# Mutating an antibody Fv against a PilZ domain protein

The target is a PilZ domain-containing protein from Nitrospirota. The site in question is mainly a stretch of strands and neighbouring loops, where aromatic side chains lie among charged ones.

Target sequence: MIECREHPRIPLELQVFFSTAGHTEIREGTTFDISAGGCAVTSSTPVNPGAGVRLLIRATDLGSPITVHAASVRWARYGEFGVEFLNLTDLDRSRLSRLLHVVAPRSSPRN

Starting antibody Fv: VH: QVQLVQSGAEVKKPGASVKVSCKAFGYTFTRSYIHWVRQAPGQGLEWVGWIDAGNGNTNYAQKFQGRVTMTRDTSISTAYMELSRLRSDDTAVYYCAREERGDLKVDIWGQGTMVTVSS VL: DIQMTQSPSSVSASVGDRVTIACRASESVNFMLNWYQQRPGKAPQLLIYAADNLQSGVPSRFSGSGSGTDFTLTINSLQPEDFATYYCQQTDSAPVTFGGGTKLEIK

A model of the two together, with the target as the first chain:
Amino acid sequence: MIECREHPRIPLELQVFFSTAGHTEIREGTTFDISAGGCAVTSSTPVNPGAGVRLLIRATDLGSPITVHAASVRWARYGEFGVEFLNLTDLDRSRLSRLLHVVAPRSSPRN
Amino acid sequence: QVQLVQSGAEVKKPGASVKVSCKAFGYTFTRSYIHWVRQAPGQGLEWVGWIDAGNGNTNYAQKFQGRVTMTRDTSISTAYMELSRLRSDDTAVYYCAREERGDLKVDIWGQGTMVTVSS
Amino acid sequence: DIQMTQSPSSVSASVGDRVTIACRASESVNFMLNWYQQRPGKAPQLLIYAADNLQSGVPSRFSGSGSGTDFTLTINSLQPEDFATYYCQQTDSAPVTFGGGTKLEIK
Repeated sequence: MIECREHPRIPLELQVFFSTAGHTEIREGTTFDISAGGCAVTSSTPVNPGAGVRLLIRATDLGSPITVHAASVRWARYGEFGVEFLNLTDLDRSRLSRLLHVVAPRSSPRN
Repeated sequence: QVQLVQSGAEVKKPGASVKVSCKAFGYTFTRSYIHWVRQAPGQGLEWVGWIDAGNGNTNYAQKFQGRVTMTRDTSISTAYMELSRLRSDDTAVYYCAREERGDLKVDIWGQGTMVTVSS
Repeated sequence: DIQMTQSPSSVSASVGDRVTIACRASESVNFMLNWYQQRPGKAPQLLIYAADNLQSGVPSRFSGSGSGTDFTLTINSLQPEDFATYYCQQTDSAPVTFGGGTKLEIK
């Protein structure tokens, strides 16, 4: 089931580092959209739907990355995958909210 | 209004090529895939392939590998499908259809382009 | 390639009936399953995406269910305008594949 779109998805390309549950190897990708509840990533590294992942999202020049301690892969295909965020600290949730508010007011083109 | 508008009907002889265009309106073309799907008269839907409108990467059904080329021109928000070495069983309506990245739905379809291949 | 088997191939029903159409994938497509309605001479129109999400503007009498390999489209109170052919489509992996279609005839 696709996540209900209560959170606007912002077109935003940020570097992301991730690891899957049970693995220590760090993988790299780039987001292509982000919301308060999830993001979509382009990566040459395959992931499986249902997998647990941990993500570090490099939020431009904010200093430290936003840490998503637990996320679930919702879909994966074509060298892309989408995750639902399951665990962020209040601090990181606030950083994410601020990032989304500053960058763009809308997640999709107006038509 | 979001829409896809395709080029007009084509009549071709066996061995020729056809190039169908699909112009996108009302959304960010480069943040989408364009699927191409055909339907022979009285038959079901058959996927031909897709193109990533942003980077130009393609994926073709094996049946069409070597005969189909999908391209796009981002300056005019237009996708193209070219099918070569046409045969009578390529007679079909060819549709383009949009999938916005991350939406996981193929939601907007062009009106279709009838391609007739006859001697 | 993931084969999509759709059943029945045709059905005749009366206005007000509940109609169900089944779609089976040869291997799991997770929830990446769409349903389309196609009226004669027209392009397909999206009804349901990602197994059970109703597309905007589609009447609520249409619903989808299932995951993995077995999926169902349901029309709860058939209307005369529902005369059409219905297709399922998986988009989990390339090549994208469609079911063979179900032609719905209204008695």

Every structure and every effect on binding described here is predicted by computation, not measured. Antibody residues carry H: for the heavy chain or L: for the light chain, and residues without a prefix belong to the target. Numbering runs sequentially along each chain. Each trial makes one mutation in the reference, the best design so far.

## Trial 1: L:T91Q

In CDR-L3, L:T91 hydrogen-bonds to the target's R77 through both its backbone and its side chain. What happens with glutamine, also polar but longer?

Prediction: The variant underperforms the reference in silico. L:Q91 only grazes R77 and Y78, and a new salt bridge elsewhere, from H:D103 to R9, does not make up the difference. Glutamine is probably too long to reproduce threonine's hydrogen-bond geometry.

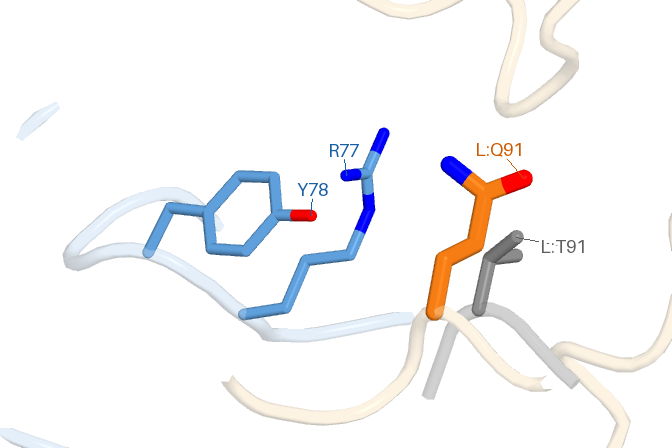
L:T91Q beside R77 and Y78, with the old side chain gray, the new one orange and target residues blue. Dashes in these pictures mark polar contacts in a single prediction; some don't hold up in repeat predictions, and the text doesn't count them.

## Trial 2: H:Y33D

H:Y33 in CDR-H1 rests against Y78 and hydrogen-bonds to E80. How does aspartate fare in its place?

Prediction: It underperforms by a wide margin, and the antibody cannot be placed on the target with confidence. Plausibly, losing the ring removes the packing against Y78, while the new negative charge repels E80.

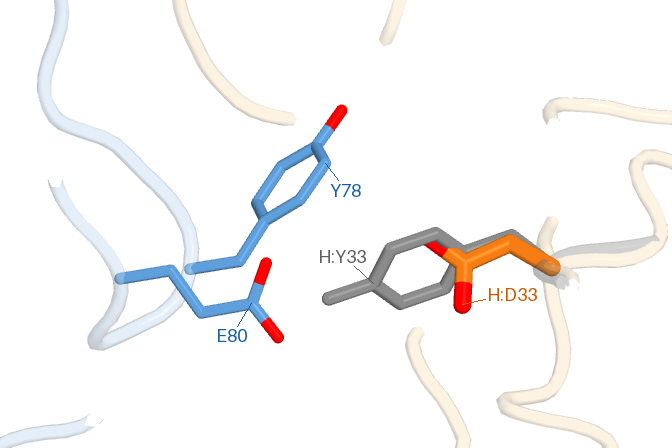
H:Y33D laid onto the reference's pose, with Y78 and E80.

## Trial 3: H:D103E

H:D103 lies in CDR-H3 but has no consistent target contact in the reference. Does it matter if the same charge reaches one carbon further?

Prediction: The two designs are about level in silico. H:E103 brushes R5, a contact apparently too marginal to count despite the opposite charges. Aspartate stays.

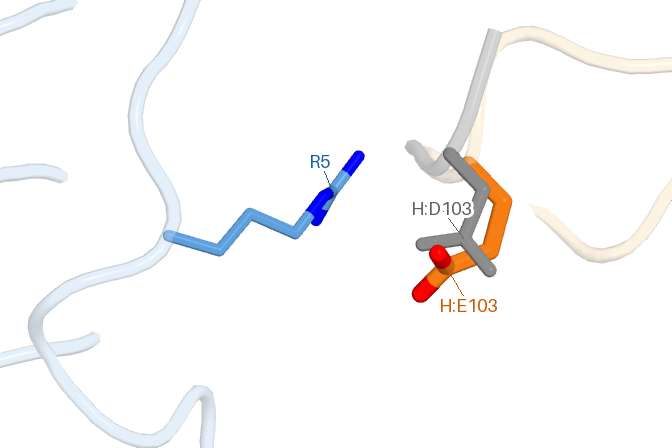
H:D103E with the target's R5.

## Trial 4: L:M32L

L:M32 in CDR-L1 lies against the ring of W75. What comes of exchanging flexible methionine for shorter, branched leucine?

Prediction: This variant outperforms the reference and replaces it, so L:M32L is carried forward. L:L32 no longer packs against W75 and only skims R77, so the contacts do not explain the gain. Leucine may help the loop settle, but that is conjecture.

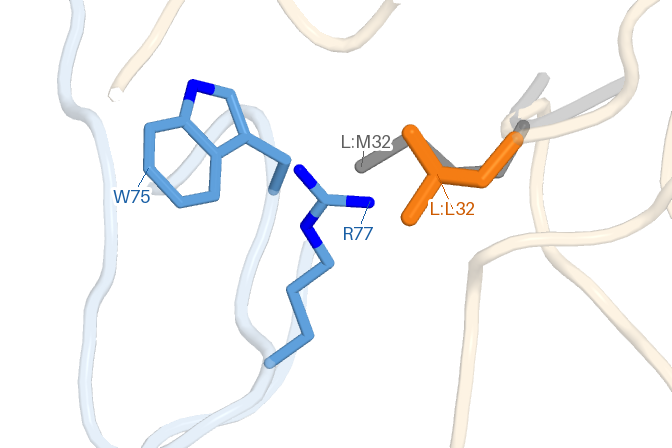
L:M32L with W75 and R77.

## Trial 5: H:R101V

From CDR-H3, H:R101 packs against F32, hydrogen-bonds to T42 and forms a salt bridge with E80. What does a compact hydrophobic residue do here?

Prediction: Valine underperforms heavily, leaving no reliable model of the complex. Arginine seems suited to this mixed surface because it offers both a long side chain for the aromatic ring and a positive tip for the acid. Valine has neither the reach nor the charge.

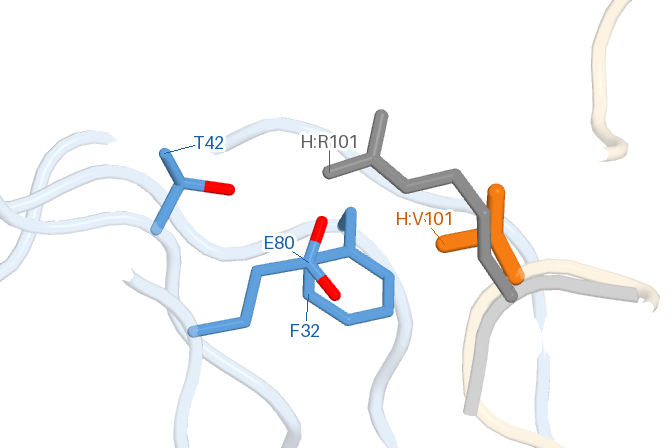
H:R101V overlaid on the reference's pose, with F32, T42 and E80.

## Trial 6: H:L104V

H:L104, also in CDR-H3, makes hydrophobic contact with W75. Valine keeps that character with one carbon fewer. How do they compare?

Prediction: Small as the change is, the variant greatly underperforms in silico, and its position on the target becomes uncertain. Hydrophobicity alone appears insufficient: valine branches closer to the backbone and may fall short of W75.

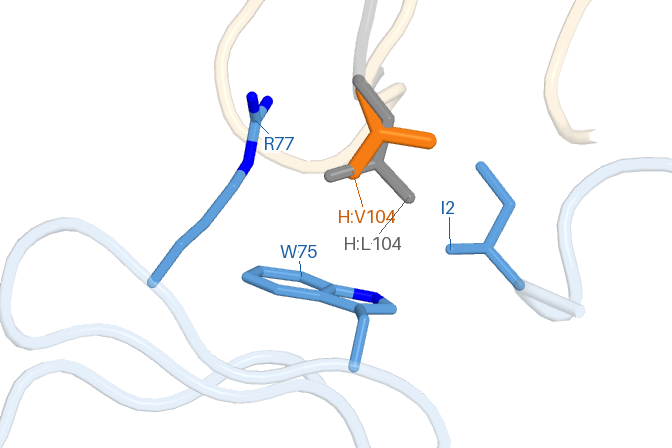
H:L104V with I2, W75 and R77.

## Trial 7: H:Y33M

Return to H:Y33, with its ring on Y78 and its hydrogen bond to E80. What if methionine takes the position?

Prediction: Methionine underperforms the reference. It still packs against Y78, and the backbone of L:T91 gains a hydrogen bond to that residue, but the bond to E80 is gone. The retained packing may explain why the loss is milder than with aspartate.

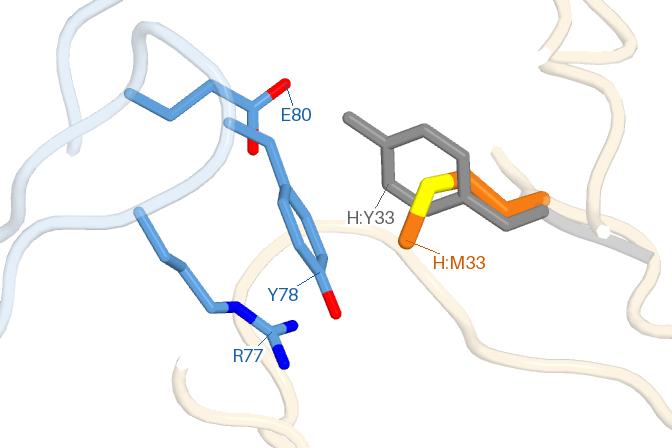
H:Y33M with R77, Y78 and E80.

## Trial 8: H:Y27F

H:Y27 in CDR-H1 makes glancing contact with R110, near the end of the target chain. What follows from removing its hydroxyl?

Prediction: Little changes in silico, and the reference stands. H:F27 has no regular partner on the target, which suggests that the touch on R110 contributes little.

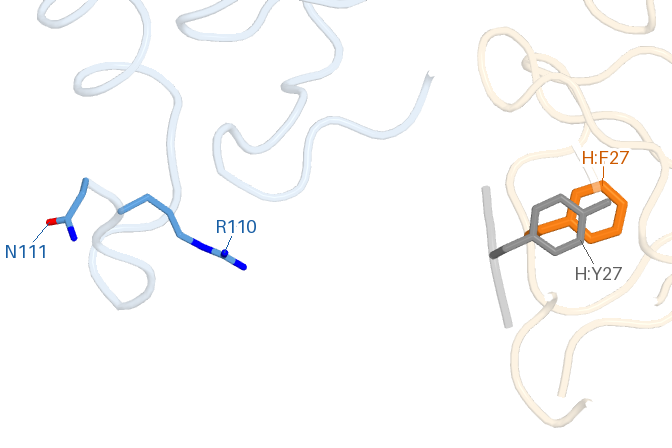
H:Y27F with R110 and N111.

## Trial 9: H:L104E

Consider again H:L104, which sits against W75. How does glutamate, longer and negatively charged, perform there?

Prediction: It underperforms severely, and no dependable binding arrangement emerges. Although target arginines lie nearby, a carboxylate is probably costly to bury against tryptophan. Taken with valine, this suggests that the position needs both leucine's shape and its nonpolar surface.

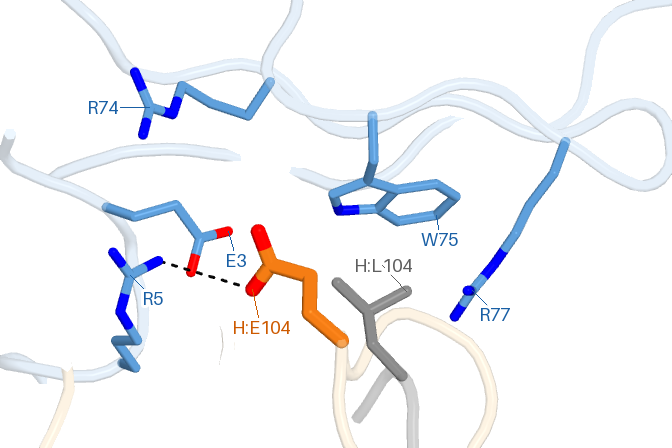
H:L104E with E3, R5, R74, W75 and R77.

## Trial 10: H:T28A

H:T28 in CDR-H1 makes no lasting contact with the target. What is the effect of trimming it to alanine?

Prediction: The variant roughly matches the reference and is not kept. Alanine does not engage the target either, so this side chain seems to matter little to the interface.

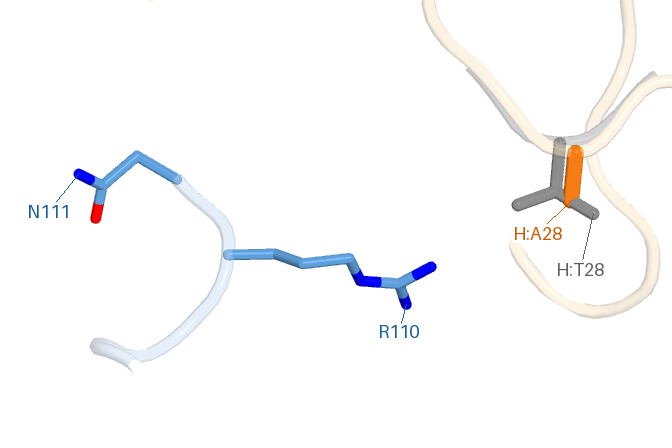
H:T28A with R110 and N111.

## Trial 11: H:D52L

H:D52 in CDR-H2 likewise has no stable target contact. What happens when leucine, similar in shape but nonpolar, replaces it?

Prediction: Leucine outperforms aspartate in silico, and H:D52L joins L:M32L in the new reference. H:L52 touches E80 only lightly, so added packing is unlikely to be the whole reason. Removing a negative charge near E80 may ease repulsion where H:Y33 and H:R101 engage that residue.

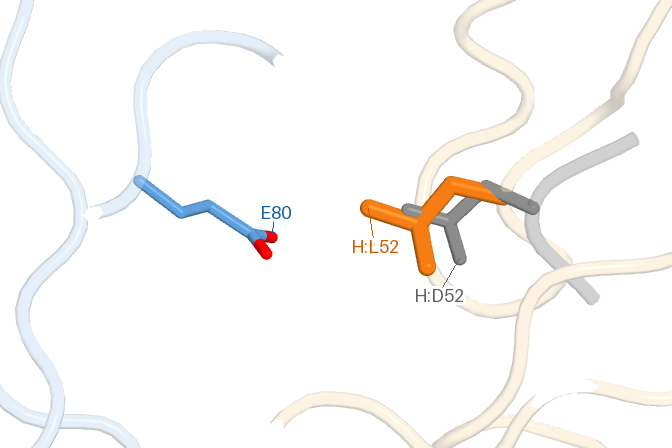
H:D52L with the target's E80.

## Trial 12: H:Y33K

In this reference, H:Y33 packs against both Y78 and E80 and keeps its hydrogen bond to E80. What do you expect from lysine, whose charge is opposite to the glutamate's?

Prediction: Lysine underperforms sharply, with no trustworthy placement of the antibody. A possible charge pair apparently cannot replace the ring and hydroxyl. Aspartate, methionine and lysine together suggest that this spot favors an uncharged packing group, preferably one that also hydrogen-bonds.

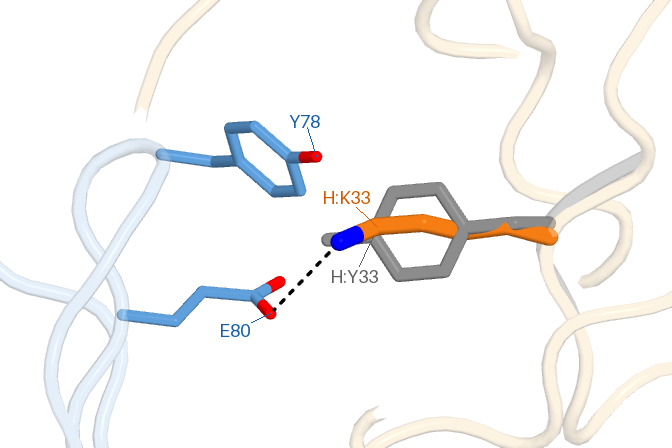
H:Y33K with Y78 and E80.

## Trial 13: L:N30W

L:N30 in CDR-L1 leans on P49 and hydrogen-bonds to the backbone of R74. How does the broad ring system of tryptophan compare?

Prediction: The mutation underperforms in silico. L:W30 still meets P49, and H:L104 gains packing against R77, but the bond to R74 disappears. The small amide's hydrogen bond is probably worth more here than extra bulk.

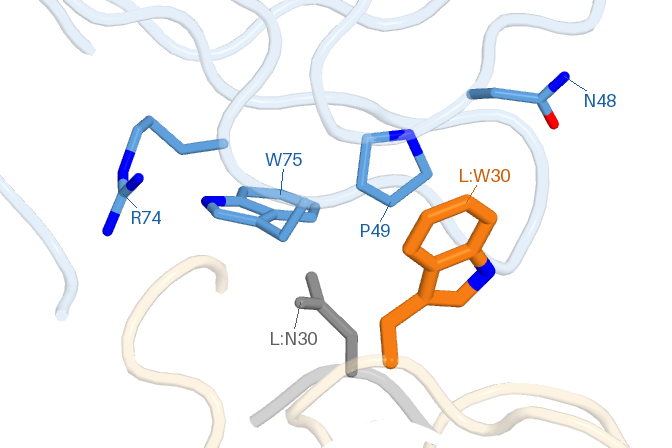
L:N30W with N48, P49, R74 and W75.

## Trial 14: H:G102L

H:G102 in CDR-H3 lies just within reach of R5, R9, F32, D33 and W75. What results from giving it a leucine side chain?

Prediction: The resulting design underperforms the reference. H:L102 presses against D33, putting a nonpolar group beside a charge that prefers water or a polar partner. That mismatch may be the cost, or the loop may need glycine's backbone freedom.

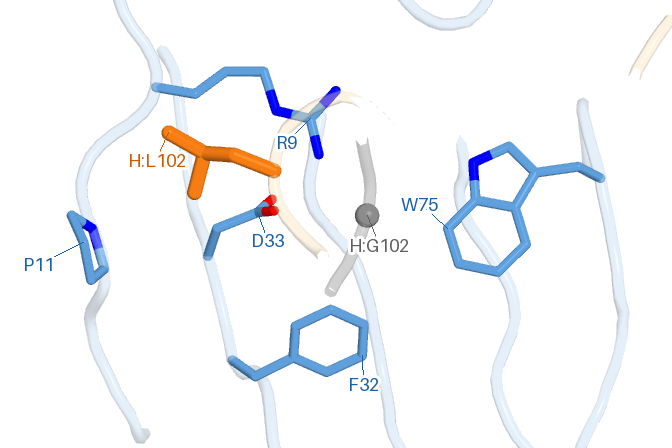
H:G102L with R9, P11, F32, D33 and W75.

## Trial 15: L:D92P

L:D92 in CDR-L3 has only faint contact with A76 and R77. What does proline, which stiffens the backbone, do here?

Prediction: Proline underperforms by a large margin in silico. Its own contacts resemble aspartate's, but L:T91 loses a hydrogen bond to R77 and L:N30 loses its packing against P49. Proline likely reshapes the loop and disturbs its neighbours.

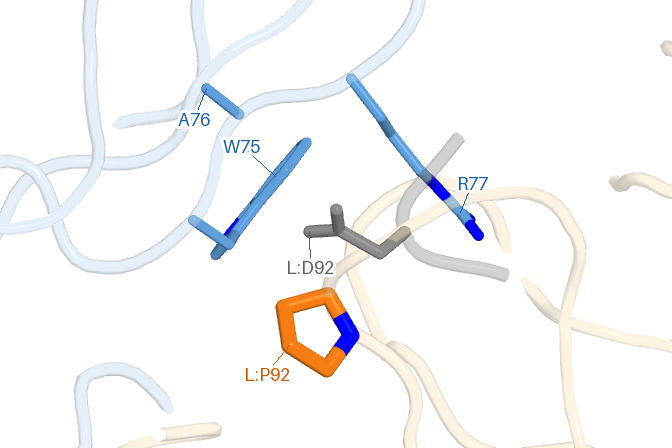
L:D92P with W75, A76 and R77.

## Trial 16: L:S93D

Next along the loop, L:S93 just brushes Y78. What difference does a negative charge make?

Prediction: The variant performs about on a par with the reference, so serine remains. L:D93 holds no persistent target contact, and its charge probably stays in solvent.

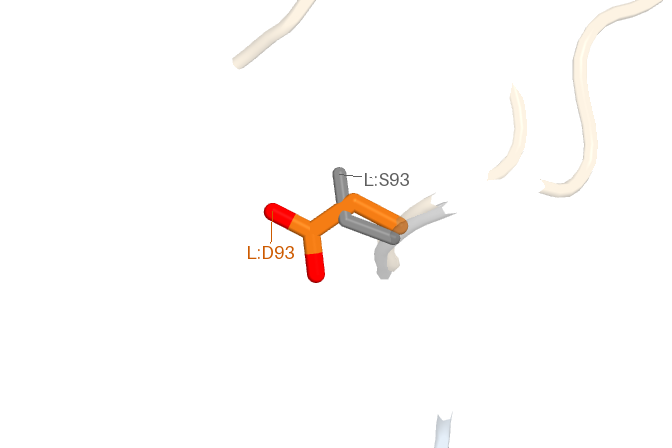
A close-up of L:S93D.

## The design with L:M32L and H:D52L

The best design overall carries L:M32L and H:D52L. It far outperforms the starting Fv in silico, and its interface is predicted with confidence.

Final sequence: VH: QVQLVQSGAEVKKPGASVKVSCKAFGYTFTRSYIHWVRQAPGQGLEWVGWILAGNGNTNYAQKFQGRVTMTRDTSISTAYMELSRLRSDDTAVYYCAREERGDLKVDIWGQGTMVTVSS VL: DIQMTQSPSSVSASVGDRVTIACRASESVNFLLNWYQQRPGKAPQLLIYAADNLQSGVPSRFSGSGSGTDFTLTINSLQPEDFATYYCQQTDSAPVTFGGGTKLEIK

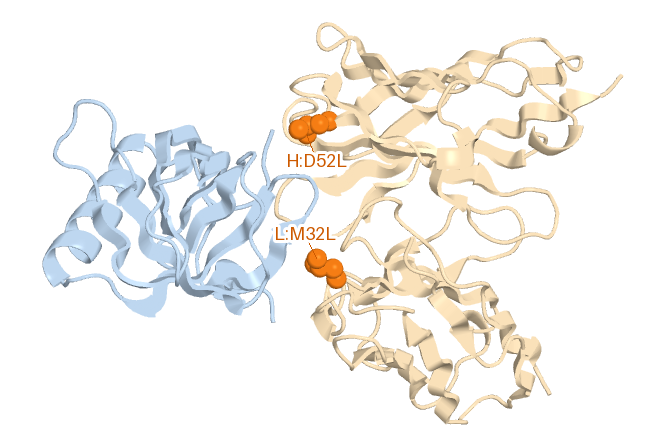
The whole final complex, with the target pale blue, the antibody pale orange and the side chains from L:M32L and H:D52L as orange spheres.

## What does this target want from a binder?

The predictions favor a binder that pairs packing against the target's aromatic rings with well-placed polar bonds. On the heavy chain, that means a ring and hydroxyl at H:Y33 for Y78 and E80, a long positive side chain at H:R101 for F32 and E80, and leucine's nonpolar reach at H:L104 for W75. On the light chain, small polar residues are preferred at L:T91 for R77 and at L:N30 for the backbone of R74.

The final model also places H:R31 against P11 and F32, H:W50 against Y78, H:E99 in a salt bridge with R77, and L:F31 against M1, R74 and W75, though no trial tests these positions. H:D103 pairs with R9. At the margins, leucine is favored at L:L32 and H:L52, while the mutations tried at H:Y27, H:T28, H:D103 and L:S93 make little difference.

The predictions disfavor an acid near E80, either charge in place of H:Y33, a shorter or acidic replacement for H:L104, added bulk at H:G102, L:N30 or L:T91, and proline in place of L:D92.